The target was the RWD domain of the human GATOR2 complex protein WDR59.

Target sequence: QEFSLINVQIRNVNVEMDAADRSCTVSVHCSNHRVKMLVKFPAQYPNNAAPSFQFINPTTITSTMKAKLLKILKDTALQKVKRGQSCLEPCLRQLVSCLESF

Starting binder sequence: DNLYMLLVLLDAMIGVFERMRRVARSYRRRREEAKGDPEEQERLEREYRERMAILRRERRELERAFRELEERDREESQ

Predicted starting complex, target first:
Amino acid sequence: QEFSLINVQIRNVNVEMDAADRSCTVSVHCSNHRVKMLVKFPAQYPNNAAPSFQFINPTTITSTMKAKLLKILKDTALQKVKRGQSCLEPCLRQLVSCLESF
Amino acid sequence: DNLYMLLVLLDAMIGVFERMRRVARSYRRRREEAKGDPEEQERLEREYRERMAILRRERRELERAFRELEERDREESQ
């Protein structure tokens, strides 16, 4: 039987992955900010195919900050997947870093 | 460190499931193309089971690595 759900907590980051659905939900709790993000991976990932990023409730950051973060994450993902490289680590590192800066 | 390793393991798990999907899709197509040829269908099924067994072993190893990492992180936080 295929087990499709992974739930791991490392420090202030929780990742819940449904590998069968090609998705993961990332939750980050920083001092004054809480975000939840849905990440979906296309079948070709990481080969010239970036994941999509979508903030979902609950989220404490403004719409302006969401838009800025989404652009940063998309640009970072594109740089990696154009080389056929995985992007999850640098993207989530940027997410956490930006949230800590707010 | 522990967050870095988490993200590396997540990327690896995504890769394992993508390979499992490719193996399954290839098997379904080839099995249908071999309709009416039971010897070829049996060969394809054996190949499928062998490939999936390797990938399932890789998945179990990654699942163990997730548990070990989470335990290490919990101990370091105390």
């Amino acid at each position: 039987q295929e087990f499709s759900l992974i739930n791991v907590q490392i420090r202030n980051v929780n990742v819940e992955m449904d590998a069968a659905d090609r998705s993961c939900t990332v939750s980050v709790h920083c001092s004054n900010h809480r975000v939840k993000m849905l990440v979906k991976f296309p079948a070709q990932y990481p080969n010239n195919a970036a994941p999509s990023f979508q903030f979902i409730n609950p989220t404490t950051i403004t719409s302006t900050m969401k838009a800025k973060l989404l652009k940063i994450l998309k640009d970072t993902a594109l740089q990696k997947v154009k080389r056929g490289q995985s992007c999850l680590e640098p993207c989530l590192r940027q997410l956490v870093s930006c949230l800590e800066s707010f | 460190d522990n967050l870095y390793m988490l993200l590396v393991l997540l990327d690896a798990m995504i890769g394992v499931f993508e390979r499992m999907r490719r193996v399954a899709r290839s098997y379904r197509r080839r099995r249908e193309e071999a309709k009416g040829d039971p010897e070829e269908q049996e060969r394809l099924e054996r190949e499928y089971r062998e490939r999936m067994a390797i990938l399932r072993r890789e998945r179990r190893e990654l699942e163990r690595a997730f548990r070990e990492l989470e335990e290490r992180d919990r101990e370091e936080s105390q």

None of these binders was made or assayed, and all structures and binding effects are computed predictions.

## Trial 1: I14L

I14L, in the binder's first helix, was predicted to strengthen binding and was carried forward. Ile14 had rested against target Met17, Phe41 and Tyr45, and leucine kept only Met17 and Phe41. Elsewhere, binder Asp1 gained a salt bridge to target Arg11. Leucine's greater preference for helices may have helped, since its own contacts did not explain the gain.

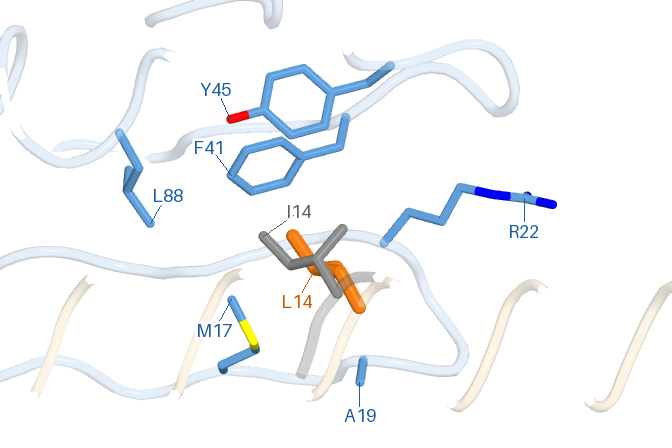
I14L, with the old side chain gray, the new one orange, and target residues including Met17, Phe41 and Tyr45 blue. The close-ups each come from a single predicted structure, whose polar contacts are dashed; a bond that most other predictions lack is treated as absent in the text.

## Trial 2: L14W/G15N

L14W/G15N left predicted affinity about the same, and neither edit was kept. The larger tryptophan reached target Arg22 and Tyr45 as well as Met17 and Phe41, while binder position 15 stayed off the interface. Binder Asp1 lost its salt bridge and Asp11 its hydrogen bond to target Tyr45, which may have offset the added packing.

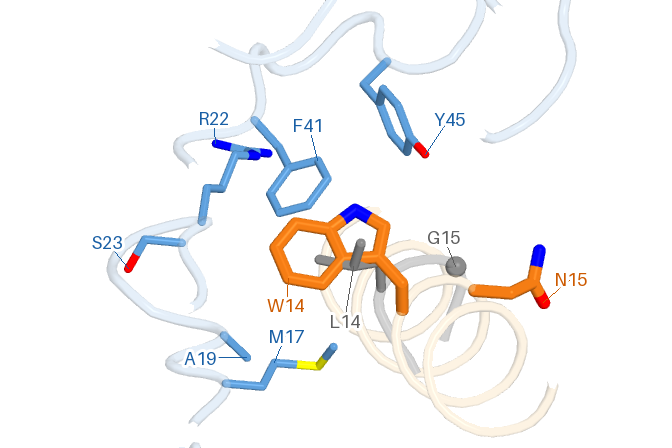
L14W/G15N, with target Met17, Arg22, Phe41 and Tyr45.

## Trial 3: D1W/E70F

D1W/E70F made the design far less likely to bind, by the model, and was discarded. Binder Asp1 had paired with target Arg11, and Glu70, in the second helix, had hydrogen-bonded to the backbone of target Gln9. The aromatic replacements could not supply those interactions, a plausible cost, although the new complex was too uncertain to interpret.

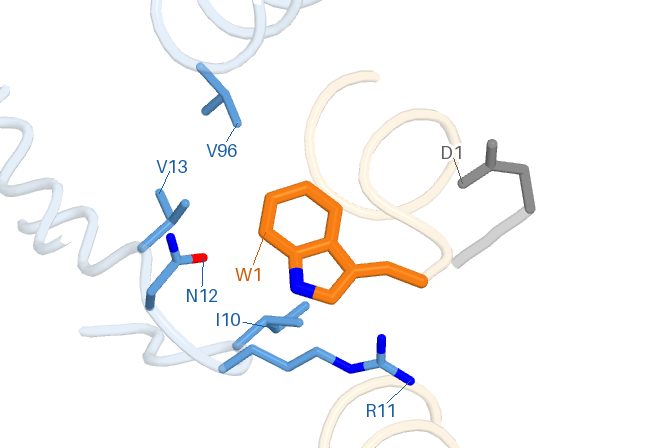
D1W, with the old binder overlaid on the new pose and target Ile10, Arg11 and Asn12 shown.

## Trial 4: L14Y/E45R

The predicted effect of L14Y/E45R was strongly negative, so the pair was dropped. Binder Leu14 had contacted target Met17 and Phe41, whereas Glu45 had no lasting target partner. Tyrosine's hydroxyl may have suited that hydrophobic patch poorly, but the binder could not be placed reliably and the edits were not separated.

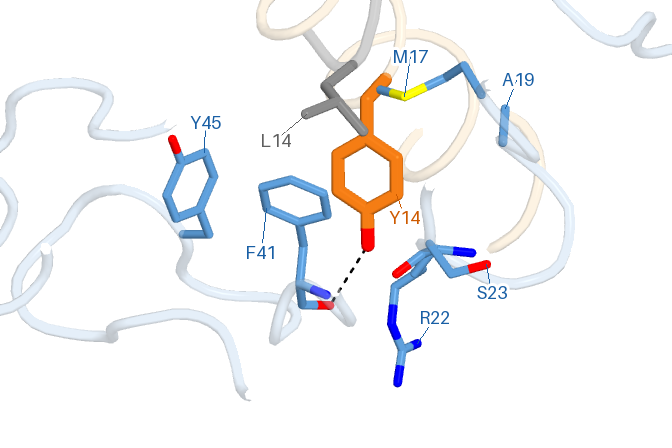
L14Y, with target Met17, Phe41 and Tyr45.

## Trial 5: L10Y/E63V

L10Y/E63V was expected to reduce affinity greatly and was not retained. Binder Leu10 had sat among target Val15, Met17 and Leu88, while Glu63 made no persistent contact. No dependable binding geometry emerged, but a bulky ring with a polar tip may have crowded this nonpolar site.

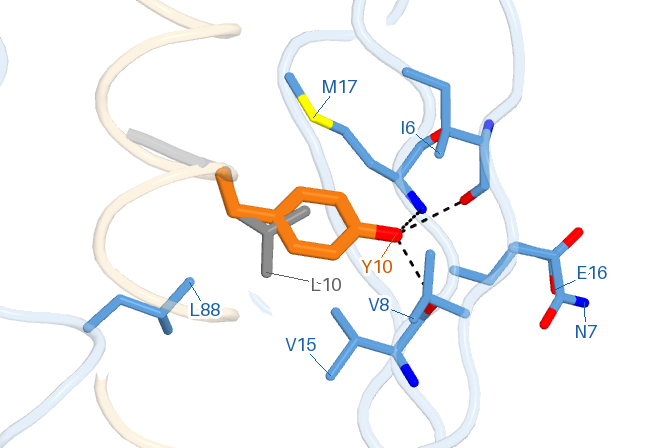
L10Y, with target Val15, Met17 and Leu88.

## Trial 6: Y4D/L14W

With Y4D/L14W, predicted affinity was much higher, and this became the best design so far. Binder Trp14 extended beyond target Met17 and Phe41 to Ala19, Arg22, Ser23 and Tyr45. Binder Asp4 gave up tyrosine's contact with target Glu89, while Asp11 exchanged its hydrogen bond to target Tyr45 for one to the Glu89 backbone. Because tryptophan had brought no gain alongside G15N, the benefit probably depended on Y4D or on the combination.

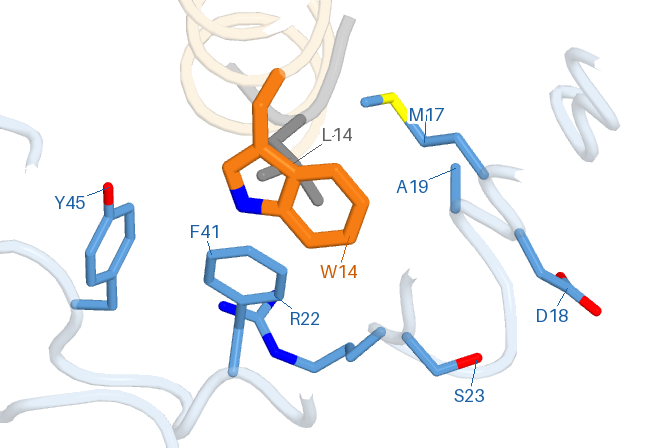
L14W, with target Met17, Ala19, Arg22, Ser23, Phe41 and Tyr45.

## Trial 7: L7F/E50A

L7F/E50A was expected to enhance affinity, and both edits were adopted. Binder Phe7 preserved leucine's contacts with Glu89, Leu92 and Arg93 on a target helix and also reached Val96. Binder position 50 engaged the target neither before nor after, making the ring's wider coverage the likelier, though unisolated, cause.

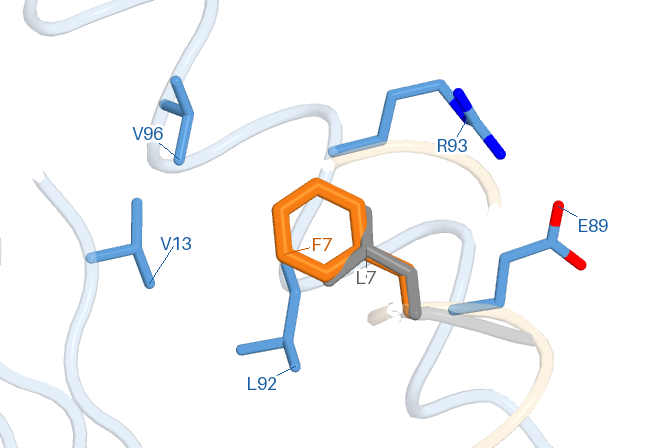
L7F, with target Glu89, Leu92, Arg93 and Val96.

## Trial 8: F7Q/F66E

F7Q/F66E was predicted to weaken binding severely and was rejected. Binder Phe7 had covered the target helix around Leu92, and Phe66 had lain against target Val8. The new arrangement was uncertain, but polar and charged replacements presumably removed hydrophobic packing from both binder helices.

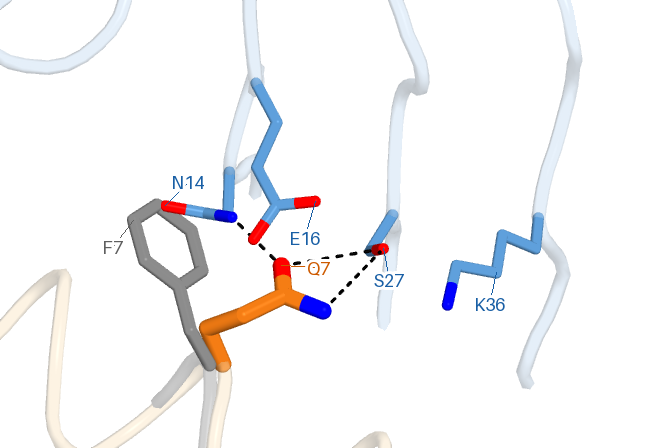
F7Q, with the old binder overlaid on the new pose and target Asn14, Glu16, Ser27 and Lys36 shown.

## Trial 9: V8G

V8G lowered predicted affinity, so valine stayed. Binder Val8 had leaned on target Glu89, which glycine only grazed. Binder Phe7 also lost target Val96, and Asp11 its hydrogen bond to target Ser86. Glycine's flexibility may have loosened this stretch of the first helix.

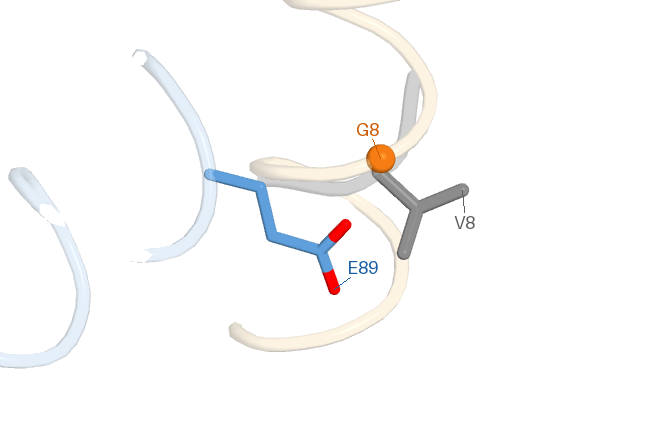
V8G, with target Glu89.

## Trial 10: E70T

The predicted effect of E70T was roughly neutral, and the edit was set aside. Binder Glu70 had contacted target Val8 and hydrogen-bonded to the Gln9 backbone, whereas the shorter threonine scarcely reached that strand. New contacts, including a hydrogen bond from binder Arg22 to the backbone of target Tyr45, may have compensated.

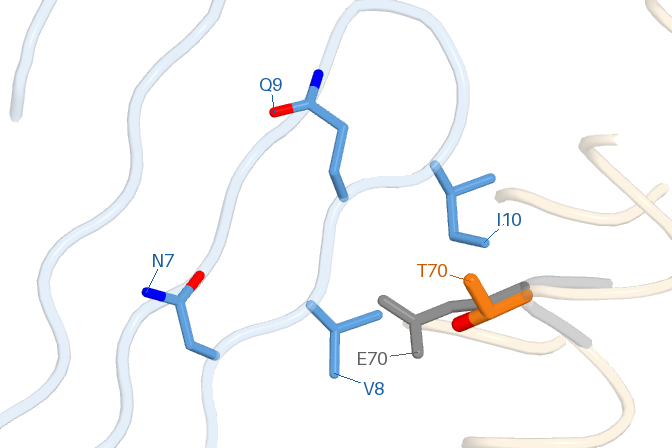
E70T, with target Val8, Gln9 and Ile10.

## Trial 11: W14L/S26E

After W14L/S26E the design was about as likely to bind, by the model, and the best design so far stood. Binder Leu14 covered less of the target than tryptophan had, touching Phe41, Tyr45 and Leu88, and position 26 remained unengaged. A new salt bridge from binder Arg59 to target Glu2 may have balanced the loss of one from binder Asp4 to target Arg93. As in trial 2, tryptophan's breadth showed no clear advantage.

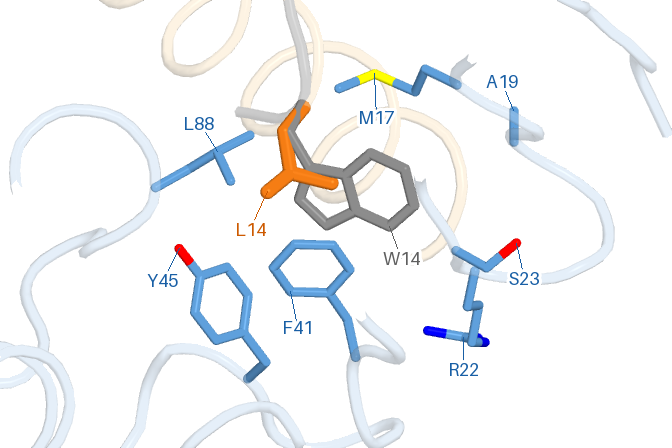
W14L, with target Met17, Phe41, Tyr45 and Leu88.

## Trial 12: F7L/W14Y

For F7L/W14Y, predicted affinity was far lower, and both edits were abandoned. They replaced the binder rings facing target Leu92 and Phe41, respectively, and left no trustworthy pose. Binder Leu7 had been tolerated earlier, whereas both designs with Tyr14 fared badly. Suspicion therefore fell on tyrosine, although it was never tried alone.

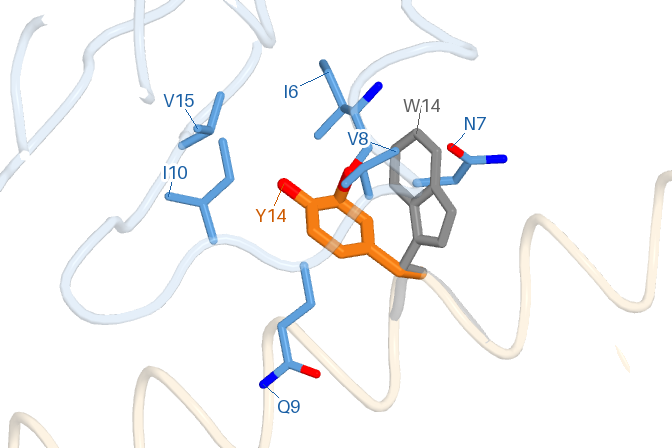
W14Y, with the old binder overlaid on the new pose and target Ile6, Val8, Ile10 and Val15 shown.

## Trial 13: L6V/F17L

L6V/F17L had a negative predicted effect and was not kept. The shorter binder Val6 retained target Ile10 but lost Val8. Binder Leu17 kept target Met17 and traded Ala19 for Phe3 and Ile6. The smaller side chains may have filled the interface less well, though either edit could have been responsible.

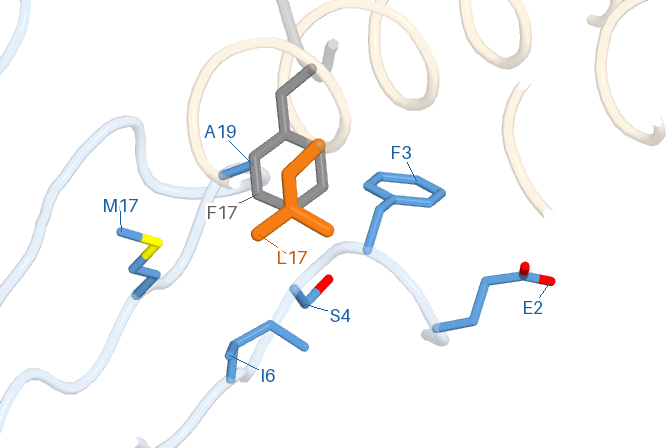
F17L, with target Phe3, Ile6, Met17 and Ala19.

## Trial 14: M13L/F66L

M13L/F66L made the design more likely to bind, by the model, and both edits were carried forward. Binder Leu13 held target Ile6 but gave up Met17, and Leu66 met target Val8 as phenylalanine had. Binder Arg59 gained a salt bridge to target Glu2, and Glu63 a contact with target Ile6. Together, the leucines may have let the second helix settle more favorably.

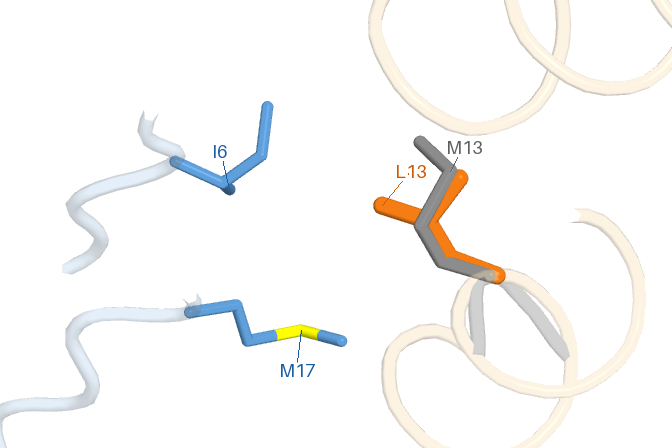
M13L, with target Ile6 and Met17.

## Trial 15: L69I

L69I was expected to leave affinity essentially unchanged, and leucine was retained. Both isomers at binder position 69 lay against target Ile10, suggesting that this contact tolerated either branching pattern.

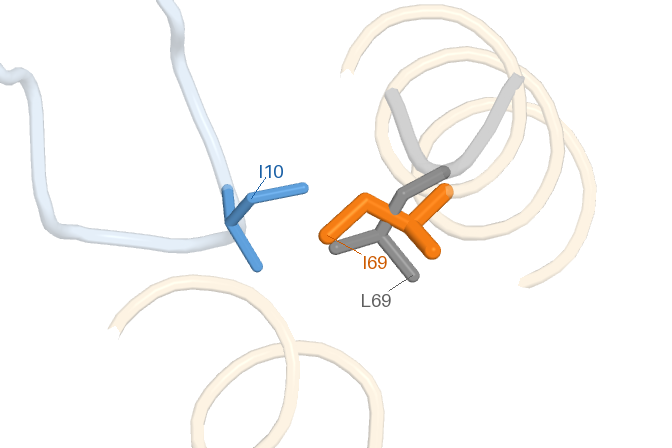
L69I, with target Ile10.

## The final design and the target's preferences

The best design overall came from trial 14. It differed from the start by Y4D/L7F/M13L/I14W/E50A/F66L, with much higher predicted affinity and a confidently modelled interface.

Final binder sequence: DNLDMLFVLLDALWGVFERMRRVARSYRRRREEAKGDPEEQERLEREYRARMAILRRERRELERALRELEERDREESQ

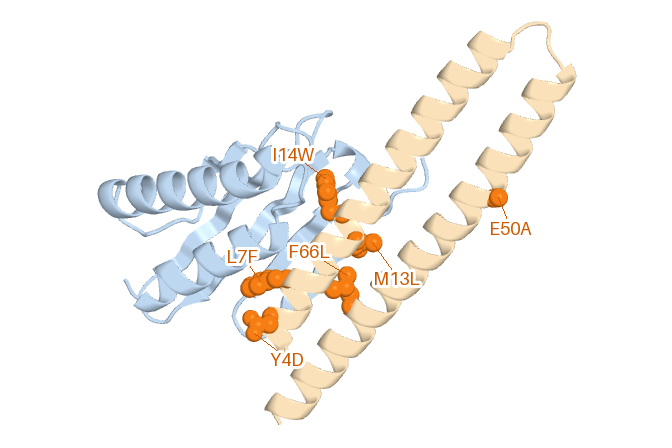
The final complex, with the target pale blue, the binder pale orange, and side chains that differ from the start as orange spheres.

The predictions favored a hydrophobic face on the binder's first helix: Leu6 against target Val8 and Ile10, Phe7 against target Leu92 and Val96, Leu10 against target Val15 and Met17, Leu13 against target Ile6, and Phe17 against target Phe3, Met17 and Ala19. Binder position 14 accepted tryptophan or leucine beside target Phe41. On the second helix, aliphatic side chains at positions 66 and 69 suited the target strand bearing Val8 and Ile10.

Around this core, the favored design matched the target's charges. Binder Asp1, Asp4 and Glu18 paired with target Arg11, Arg93 and Arg22, respectively, and binder Arg56 and Arg59 with target Glu2. Binder Asp11 hydrogen-bonded to target Ser86 and the nearby backbone.

The predictions disfavored glycine at binder position 8. On the less direct evidence of paired edits, they also argued against tyrosine at 10 or 14, polar side chains at 7 and 66, aromatic ones at 1 and 70, and smaller ones at 6 and 17.